User: The target is an Sm domain-containing protein from Trichonephila clavata.

Target sequence: MSATVDNVPIVNPRPFLRSLVGKWVIMKLKWGLTLKGRLVISDQYVNIQLDLVEIYDGETLLSHTHTILIRCNSMVYIHELHDEECEKIVSNWQSRGEFHEIQQQG

Starting binder: SSYIDFLLKAEESGKVILVEADFLKEVLEELKEDKSISDEEIKKLYKAITKSEKNKKKLYKKAKGDFRKELEDQLRVIKEAKEYIEKRLQ

Backbone model:
């Protein structure tokens, strides 16, 4: 099994990632970039797909894209977004007229 | 190799790939060592990295700090990979 760090156990990351599928998440990348999006897939090759993604440098929105595929080794941490942030990111996408609900489309 | 297959799958799906420069260096080394990769797969890989290059250049215009430095490294490796592929396909 794995060691515990602070308030969160350190375990095999694949079960934790699977628990986040379908949820809105925030992900920190090694180079300081922050992604907010909906976790769609975490496959057996440790690849992560996010949909409806906003790309941040600190608090500055740099760009947005419908889909990003990332290798897990680029990730520093990932966790679920709070409800207030979920509402904000959904509102942002709605205002762009590009909102695509994954459940509604597939 | 799984790294080249990963990029080819992303291209087929039209996805934008955010990968670190060290990963791209590994892909380039695999490409140089594995001569059995078909010309068709090499052309698909070339298309994928060219698309990635375009997206990374757009991000670079806005990027700052460590991310900007990382993008510089990524773009450098991509240029090297494109040059290698172009020669290999000639």
């Amino acid at each position: 099994m794995s060691a515990t760090v602070d308030n969160v156990p350190i375990v095999n990351p694949r079960p934790f990632l699977r628990s986040l599928v379908g949820k809105w998440v925030i992900m920190k990348l090694k180079w300081g970039l922050t992604l907010k999006g909906r976790l769609v897939i975490s496959d057996q090759y440790v690849n992560i797909q996010l949909d409806l993604v906003e790309i941040y440098d600190g608090e500055t929105l740099l760009s947005h894209t419908h889909t990003i595929l990332i290798r897990c080794n680029s990730m520093v941490y990932i966790h679920e977004l709070h409800d207030e942030e979920c509402e904000k990111i959904v509102s942002n996408w709605q205002s762009r007229g590009e909102f695509h609900e994954i459940q509604q489309q597939g | 190799s799984s790294y080249i297959d990963f990029l080819l799958k992303a291209e087929e799906s039209g996805k934008v790939i955010l990968v670190e420069a060290d990963f791209l260096k590994e892909v380039l080394e695999e490409l140089k060592e594995d001569k059995s990769i078909s010309d068709e797969e090499i052309k698909k890989l070339y298309k994928a990295i060219t698309k990635s290059e375009k997206n990374k250049k757009k991000l670079y215009k806005k990027a700052k700090g460590d991310f900007r430095k990382e993008l510089e490294d990524q773009l450098r490796v991509i240029k090297e990979a494109k040059e290698y592929i172009e020669k290999r396909l000639q």

Model: Every structure and outcome here reflects a prediction model's view of the interface, not a laboratory measurement.

User: Should p.Leu18Phe/p.Glu20Gly in the binder be avoided?

Model: Yes, predicted binding drops. In the starting design, our incumbent, Leu18 rests against target Ile68 and Glu20 against target Trp31. The mutant cannot be placed reliably, so extra bulk at 18 and a missing side chain at 20 are both only suspects.

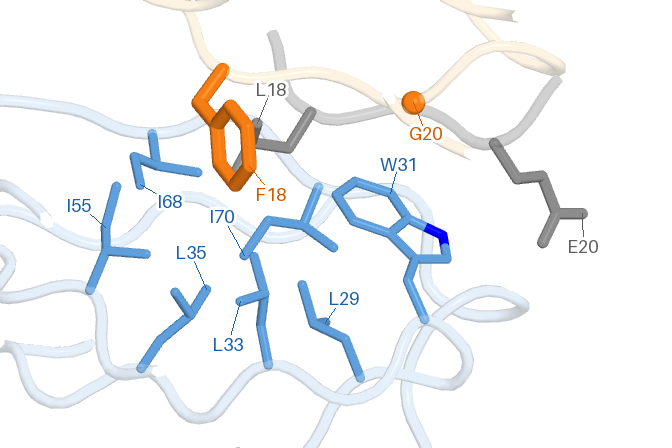
p.Leu18Phe/p.Glu20Gly near target Trp31 and Ile68, with old side chains gray, new ones orange and target residues blue. Throughout, dashed lines are the polar contacts of just the one model drawn; the text counts only contacts that most of the models share.

User: Up, down or flat: how does p.Leu18Lys/p.Glu40Lys affect binding?

Model: Down, as modelled, with no dependable pose. Binder Glu40 has no stable contact to lose, whereas lysine at 18 may put a charge against hydrophobic target Ile68.

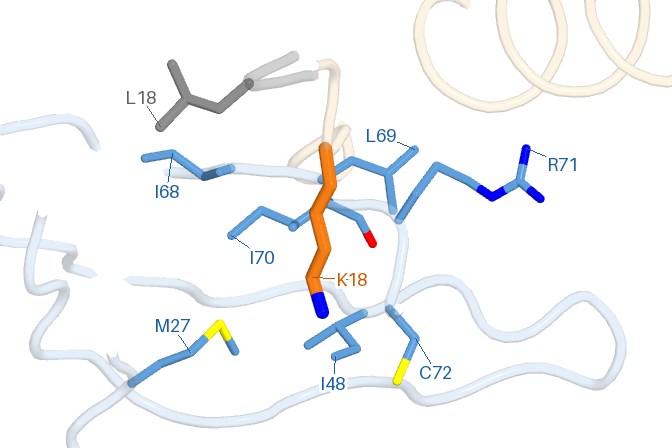
p.Leu18Lys with target Ile68 and Ile70.

User: Is p.Leu18Met/p.Lys62His likely to harm binding?

Model: No, it is predicted to be neutral, so the incumbent stays. Binder Met18 keeps the hydrophobic contact with target Ile68 and adds a backbone hydrogen bond to target Thr67. His62 gives up the lysine's packing and hydrogen bond with target Leu62. Gain and loss may cancel.

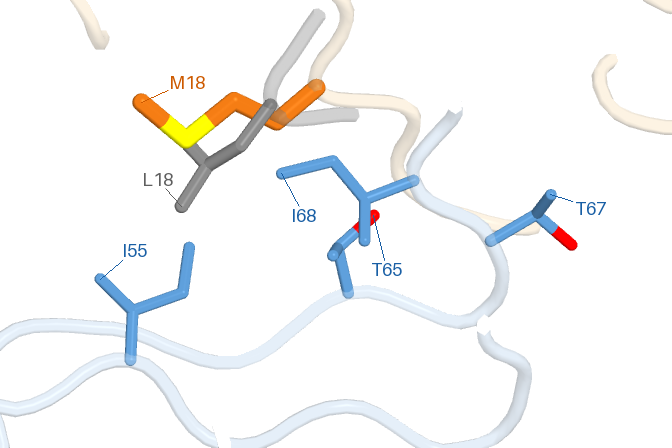
p.Leu18Met with target Thr67 and Ile68.

User: Should p.Glu20Gln/p.Lys62Arg be avoided?

Model: Yes, computed binding falls. The original side chains touch target Trp31 and Leu62, respectively. Both edits look conservative, but the mutant's placement is too uncertain to explain the drop.

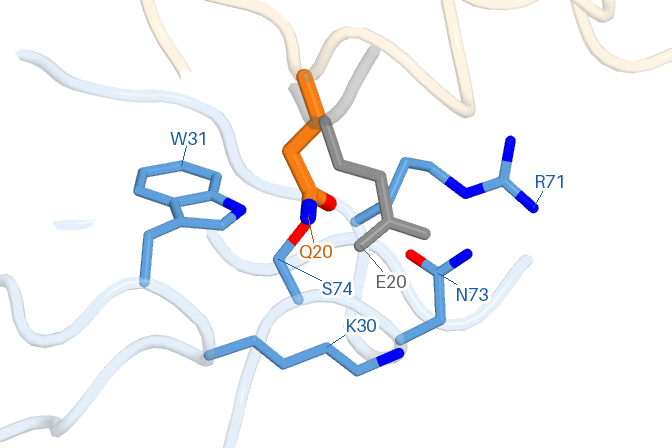
p.Glu20Gln with target Trp31, Arg71 and Ser74.

User: Up, down or flat for p.Leu18Asn/p.Phe67Gln?

Model: Down in the prediction, with no settled binding mode. Polar amides replace binder Leu18, beside target Ile68, and binder Phe67, against target Trp31, Leu33 and Leu62. They may suit these greasy surfaces poorly.

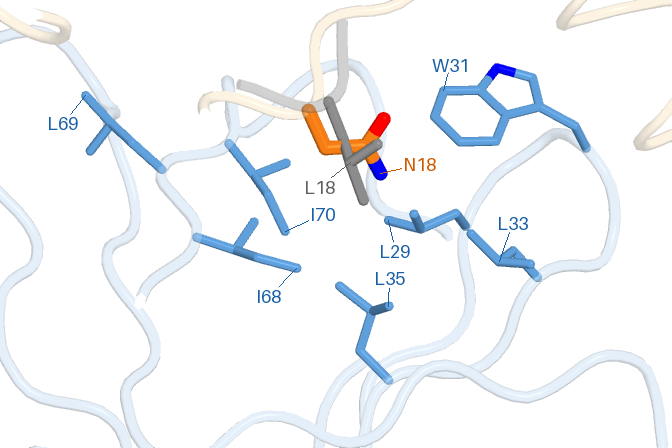
p.Leu18Asn with target Ile68 and Ile70.

User: Is p.Val16Ala/p.Glu20Leu likely to be harmful?

Model: Yes, it is expected to weaken binding. The incumbent's Val16 grazes target Thr65 and Thr67. Leucine might seem a good replacement for Glu20 beside target Trp31, but it has no polar tip, and no trustworthy pose emerges.

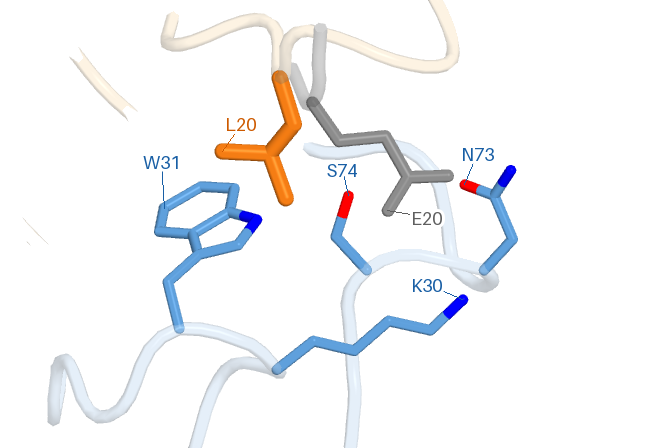
p.Glu20Leu with target Trp31 and Ser74.

User: Should p.Ile17Ala/p.Gln74Met be avoided?

Model: Yes, modelled binding declines and the pose is uncertain. Binder Ile17 makes no lasting contact and Gln74 only brushes target Trp31, so the contacts do not explain this.

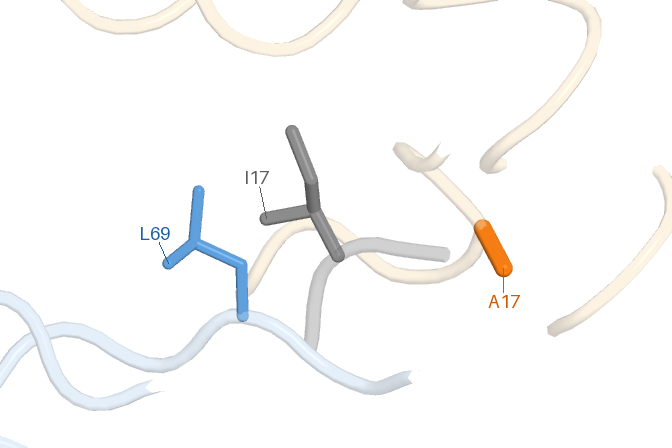
p.Ile17Ala with target Leu69.

User: Up, down or flat for p.Lys15Gly/p.Glu20Phe?

Model: Predicted binding goes down, with no reliable placement. Binder Lys15 only skims target Thr67. Glycine may loosen its loop, or an aromatic ring may fit poorly where Glu20 meets target Trp31.

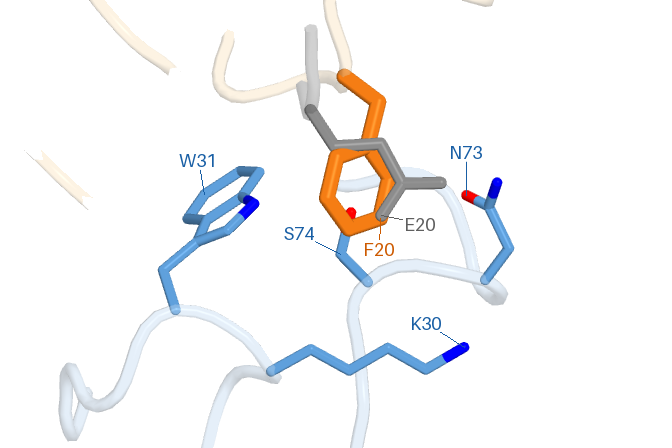
p.Glu20Phe with target Trp31 and Asn73.

User: Is p.Leu59Asn/p.Gln74Phe likely to hurt?

Model: Yes, the prediction is weaker binding. The mutant makes the helix residue touching target Ser63 polar and the one near target Trp31 bulky. Its pose is too doubtful to show which matters.

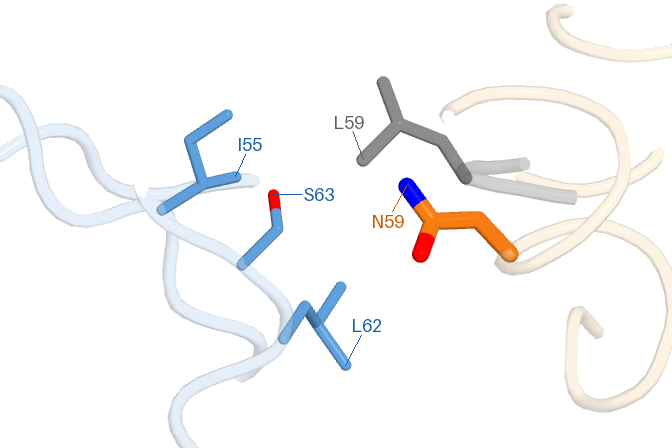
p.Leu59Asn with target Ile55, Leu62 and Ser63.

User: Should p.Phe6Met/p.Phe67Ala be avoided?

Model: No, it greatly boosts predicted binding and becomes the incumbent. Binder Met6 trades the ring's contact with target Leu69 for a light touch on target Asn47. Ala67 keeps target Leu33, loses target Leu62 and meets target Trp31 through a backbone hydrogen bond instead of packing. Binder Leu59 now reaches target Ile55, and binder Leu71 reaches target Trp31. Shedding bulk may let the helices settle better, though neither edit is tested alone.

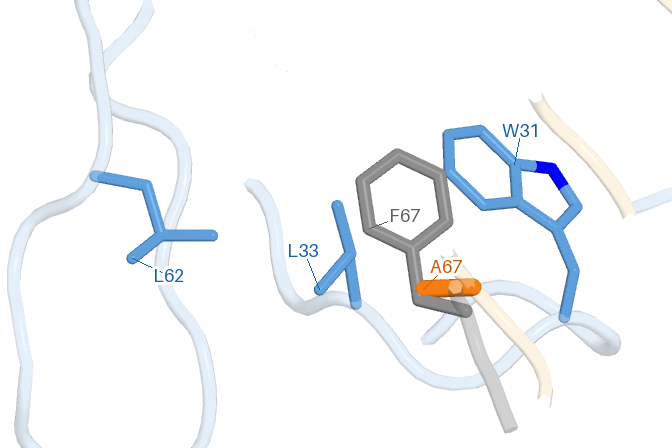
p.Phe67Ala with target Trp31, Leu33 and Leu62.

User: Up, down or flat for p.Val16Lys/p.Glu26Asp?

Model: Sharply up in the model, and both edits carry forward. Binder Lys16 retains valine's backbone bond to target Thr67, lies along target His64, Thr65 and His66, and adds hydrogen bonds there. Its length and polar tip seem suited to this stretch. Binder Asp26 forms a salt bridge with target Arg71, where glutamate had no steady partner. Binder Tyr3 and Met6 also gain target Asn47 and Ile41, respectively.

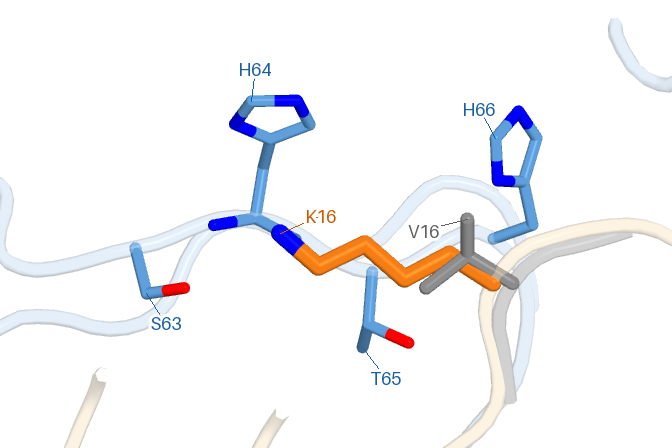
p.Val16Lys with target His64, Thr65 and His66.

User: Is p.Glu20Asp/p.Leu71Phe likely to be harmful?

Model: Yes, severely so in the prediction. Binder Asp20 preserves glutamate's hydrogen bonds to target Leu69, Arg71 and Ser74, and Phe71 adds target Leu33 to the existing Trp31 contact. However, binder Leu59 loses target Leu33, Met6 loses target Ile41, and Lys16 loses its bond to the target His64 backbone. The ring may displace its neighbors, but the shorter acid cannot be cleared.

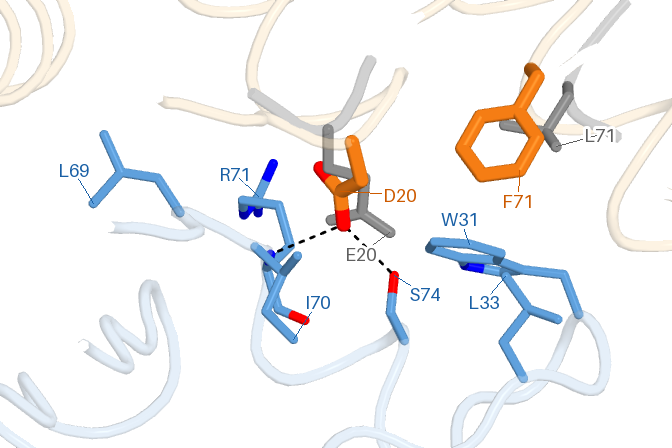
p.Glu20Asp/p.Leu71Phe with target Trp31, Leu33, Arg71 and Ser74.

User: Should p.Lys16Asp/p.Leu59Phe be avoided?

Model: Yes, predicted binding drops. Binder Asp16 still bonds to target His66 and Thr67 but does not reach His64. Phe59 keeps target Ile55 while exchanging Leu33 and Leu62 for Ser63, and binder Val19 loses target Leu69. Shorter reach and poorer hydrophobic fit could both contribute.

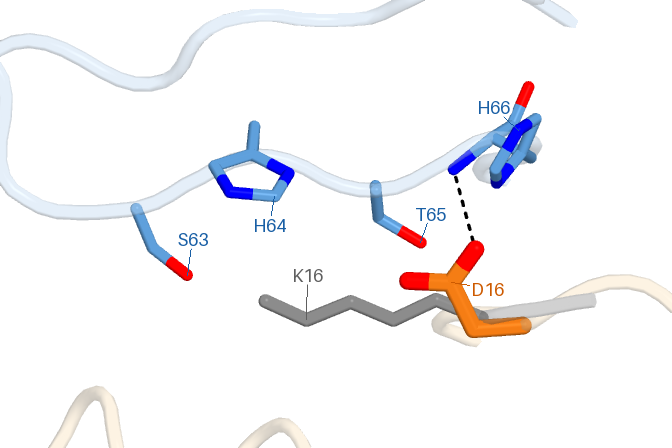
p.Lys16Asp with target His64, Thr65 and His66.

User: Up, down or flat for p.Ile17Asn/p.Gln74Trp?

Model: Steeply down, as computed. The incumbent's Ile17 now leans on target Thr67, which asparagine only grazes, perhaps because it suits a strand less well. Binder Trp74 engages target Trp31 more than glutamine does, but binder Leu71 loses that residue and Leu59 loses target Leu33. A new contact may come at the cost of established ones.

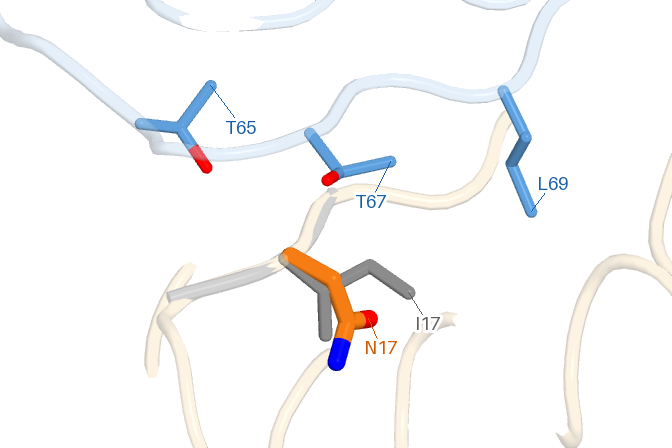
p.Ile17Asn with target Thr65, Thr67 and Leu69.

User: Is p.Lys15Arg/p.Leu18Arg likely to do harm?

Model: Yes, a large loss is predicted. Binder Arg15 touches target His66 as lysine does. Arg18 keeps leucine's contacts and adds target Ile55 and a hydrogen bond to target Ser63. Yet binder Glu20 loses its bonds to target Arg71 and Ser74, and Lys16 its bond to the target His64 backbone. A long, charged side chain among hydrophobic neighbors may strain the strand.

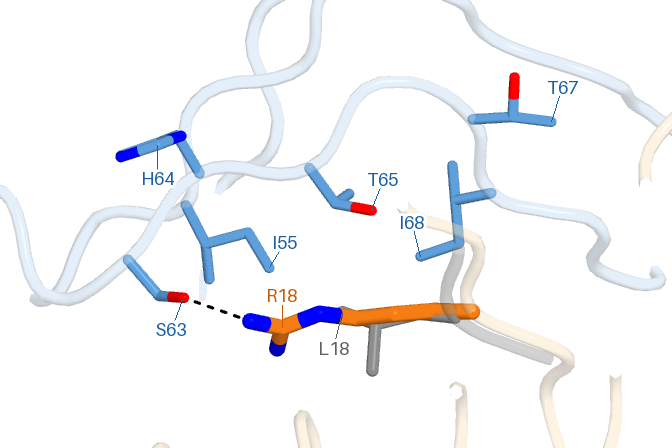
p.Leu18Arg with target Ile55, Ser63 and Ile68.

User: Should p.Lys15Gln/p.Asp26Glu be avoided?

Model: Not necessarily; it is neutral in the model, and the incumbent stays. Binder Gln15 still touches target His66, and Glu26 keeps the salt bridge to target Arg71 while also lying against it. Either acid seems to serve, which suggests Lys16 drove the earlier gain.

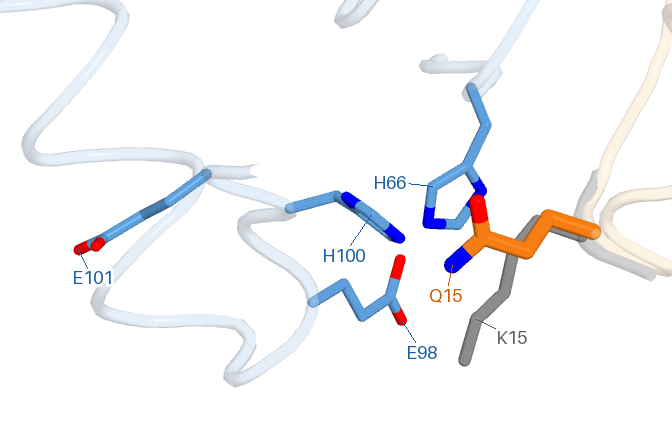
p.Lys15Gln with target His66 and His100.

User: Up, down or flat for p.Lys15Arg/p.Leu18Ile?

Model: Up, by prediction, making this the incumbent. Binder Arg15 now spans target His66 and His100. Ile18 keeps leucine's packing against target Thr65 and Ile68 and its backbone bonds to target Thr67 and Leu69. Binder Glu20 gains a hydrogen bond to target Trp31, though Lys16 loses its bond to the target His64 backbone.

This mutant differs from p.Lys15Arg/p.Leu18Arg only at 18, so isoleucine clearly outdoes arginine there, plausibly because it is compact, hydrophobic and strand-favoring. Whether it beats leucine alone is untested.

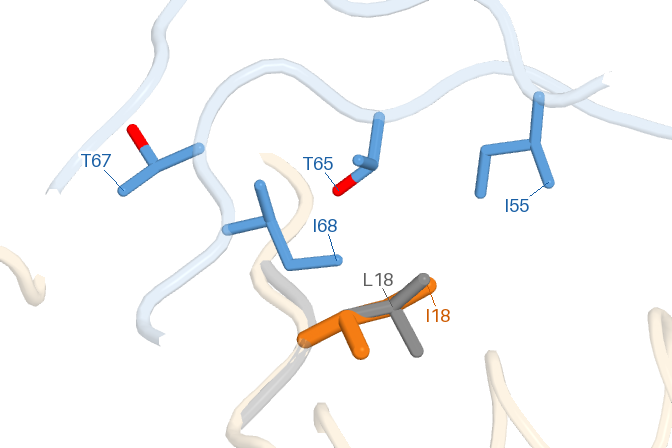
p.Leu18Ile with target Thr65, Thr67 and Ile68.

User: Is p.Arg15Asn/p.Leu59Tyr likely to be harmful?

Model: Yes, binding is expected to weaken. The shorter binder Asn15 keeps target His66 but misses His100. Tyr59, like phenylalanine before it, loses target Leu33 and picks up Ser63, hinting that rings fit badly here. Binder Glu20 also loses its bonds to target Trp31 and Arg71, and binder Leu71 slips off target Trp31.

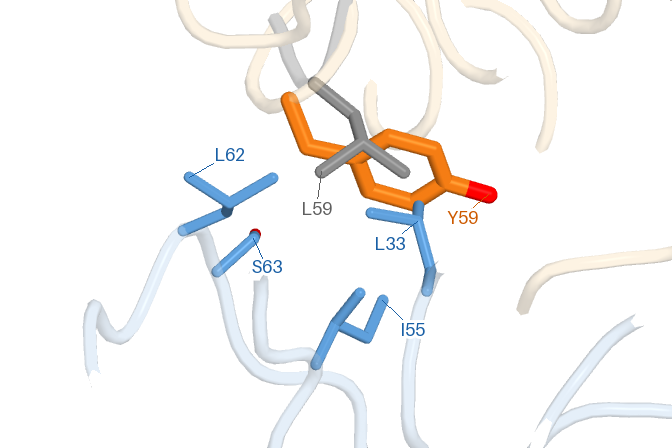
p.Leu59Tyr with target Leu33, Ile55, Leu62 and Ser63.

User: Should p.Tyr3Arg/p.Val19Met be avoided?

Model: Yes, modelled binding falls. Binder Arg3 gains a hydrogen bond to target Asn47 but gives up tyrosine's contact with target Val46. Met19 only skims target Leu69, which valine sits firmly against, and binder Met6 loses target Gln49 and Leu69. The new bond apparently does not repay the lost packing.

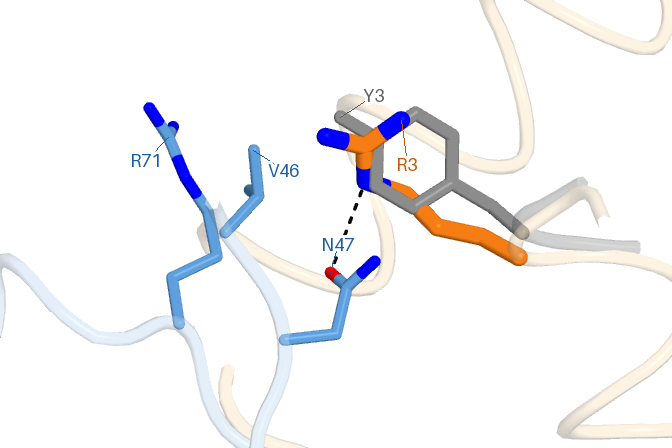
p.Tyr3Arg with target Val46 and Asn47.

User: Which design comes out best overall?

Model: The incumbent carrying p.Phe6Met/p.Lys15Arg/p.Val16Lys/p.Leu18Ile/p.Glu26Asp/p.Phe67Ala. It is predicted to bind far better than the start, with a confidently modelled interface.

Final binder: SSYIDMLLKAEESGRKIIVEADFLKDVLEELKEDKSISDEEIKKLYKAITKSEKNKKKLYKKAKGDARKELEDQLRVIKEAKEYIEKRLQ

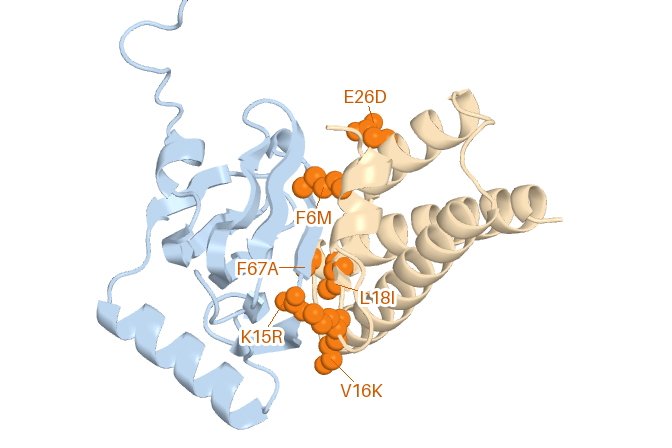
The final complex, with the target pale blue, the binder pale orange and side chains that differ from the start as orange spheres.

User: What does this target want from a binder?

Model: The predictions favor a binder whose residues 16 to 20 pair through their backbone with target residues 65 to 69. Along that stretch, they favor a long polar lysine at 16 beside target His64, branched hydrophobics at 17 to 19, and glutamate at 20 bonding to target Trp31, Arg71 and Ser74. Binder Arg15 reaches target His66 and His100, and either acid at 26 pairs with target Arg71.

Two hydrophobic patches flank the strand. Binder Tyr3, Met6, Leu7, Ala10 and Phe23 cover the surface around target Val46, Asn47 and Leu69. Binder Leu59, Lys62, Ala67, Glu70 and Leu71 cover target Trp31, Leu33, Ile55 and Leu62, where modest side chains seem to fit best.

The predictions argue against charged or polar residues at binder position 18, replacing Glu20, shrinking Ile17, and aromatic rings at 59, 67, 71 or 74. Because the edits come in pairs, most of these preferences remain inferences.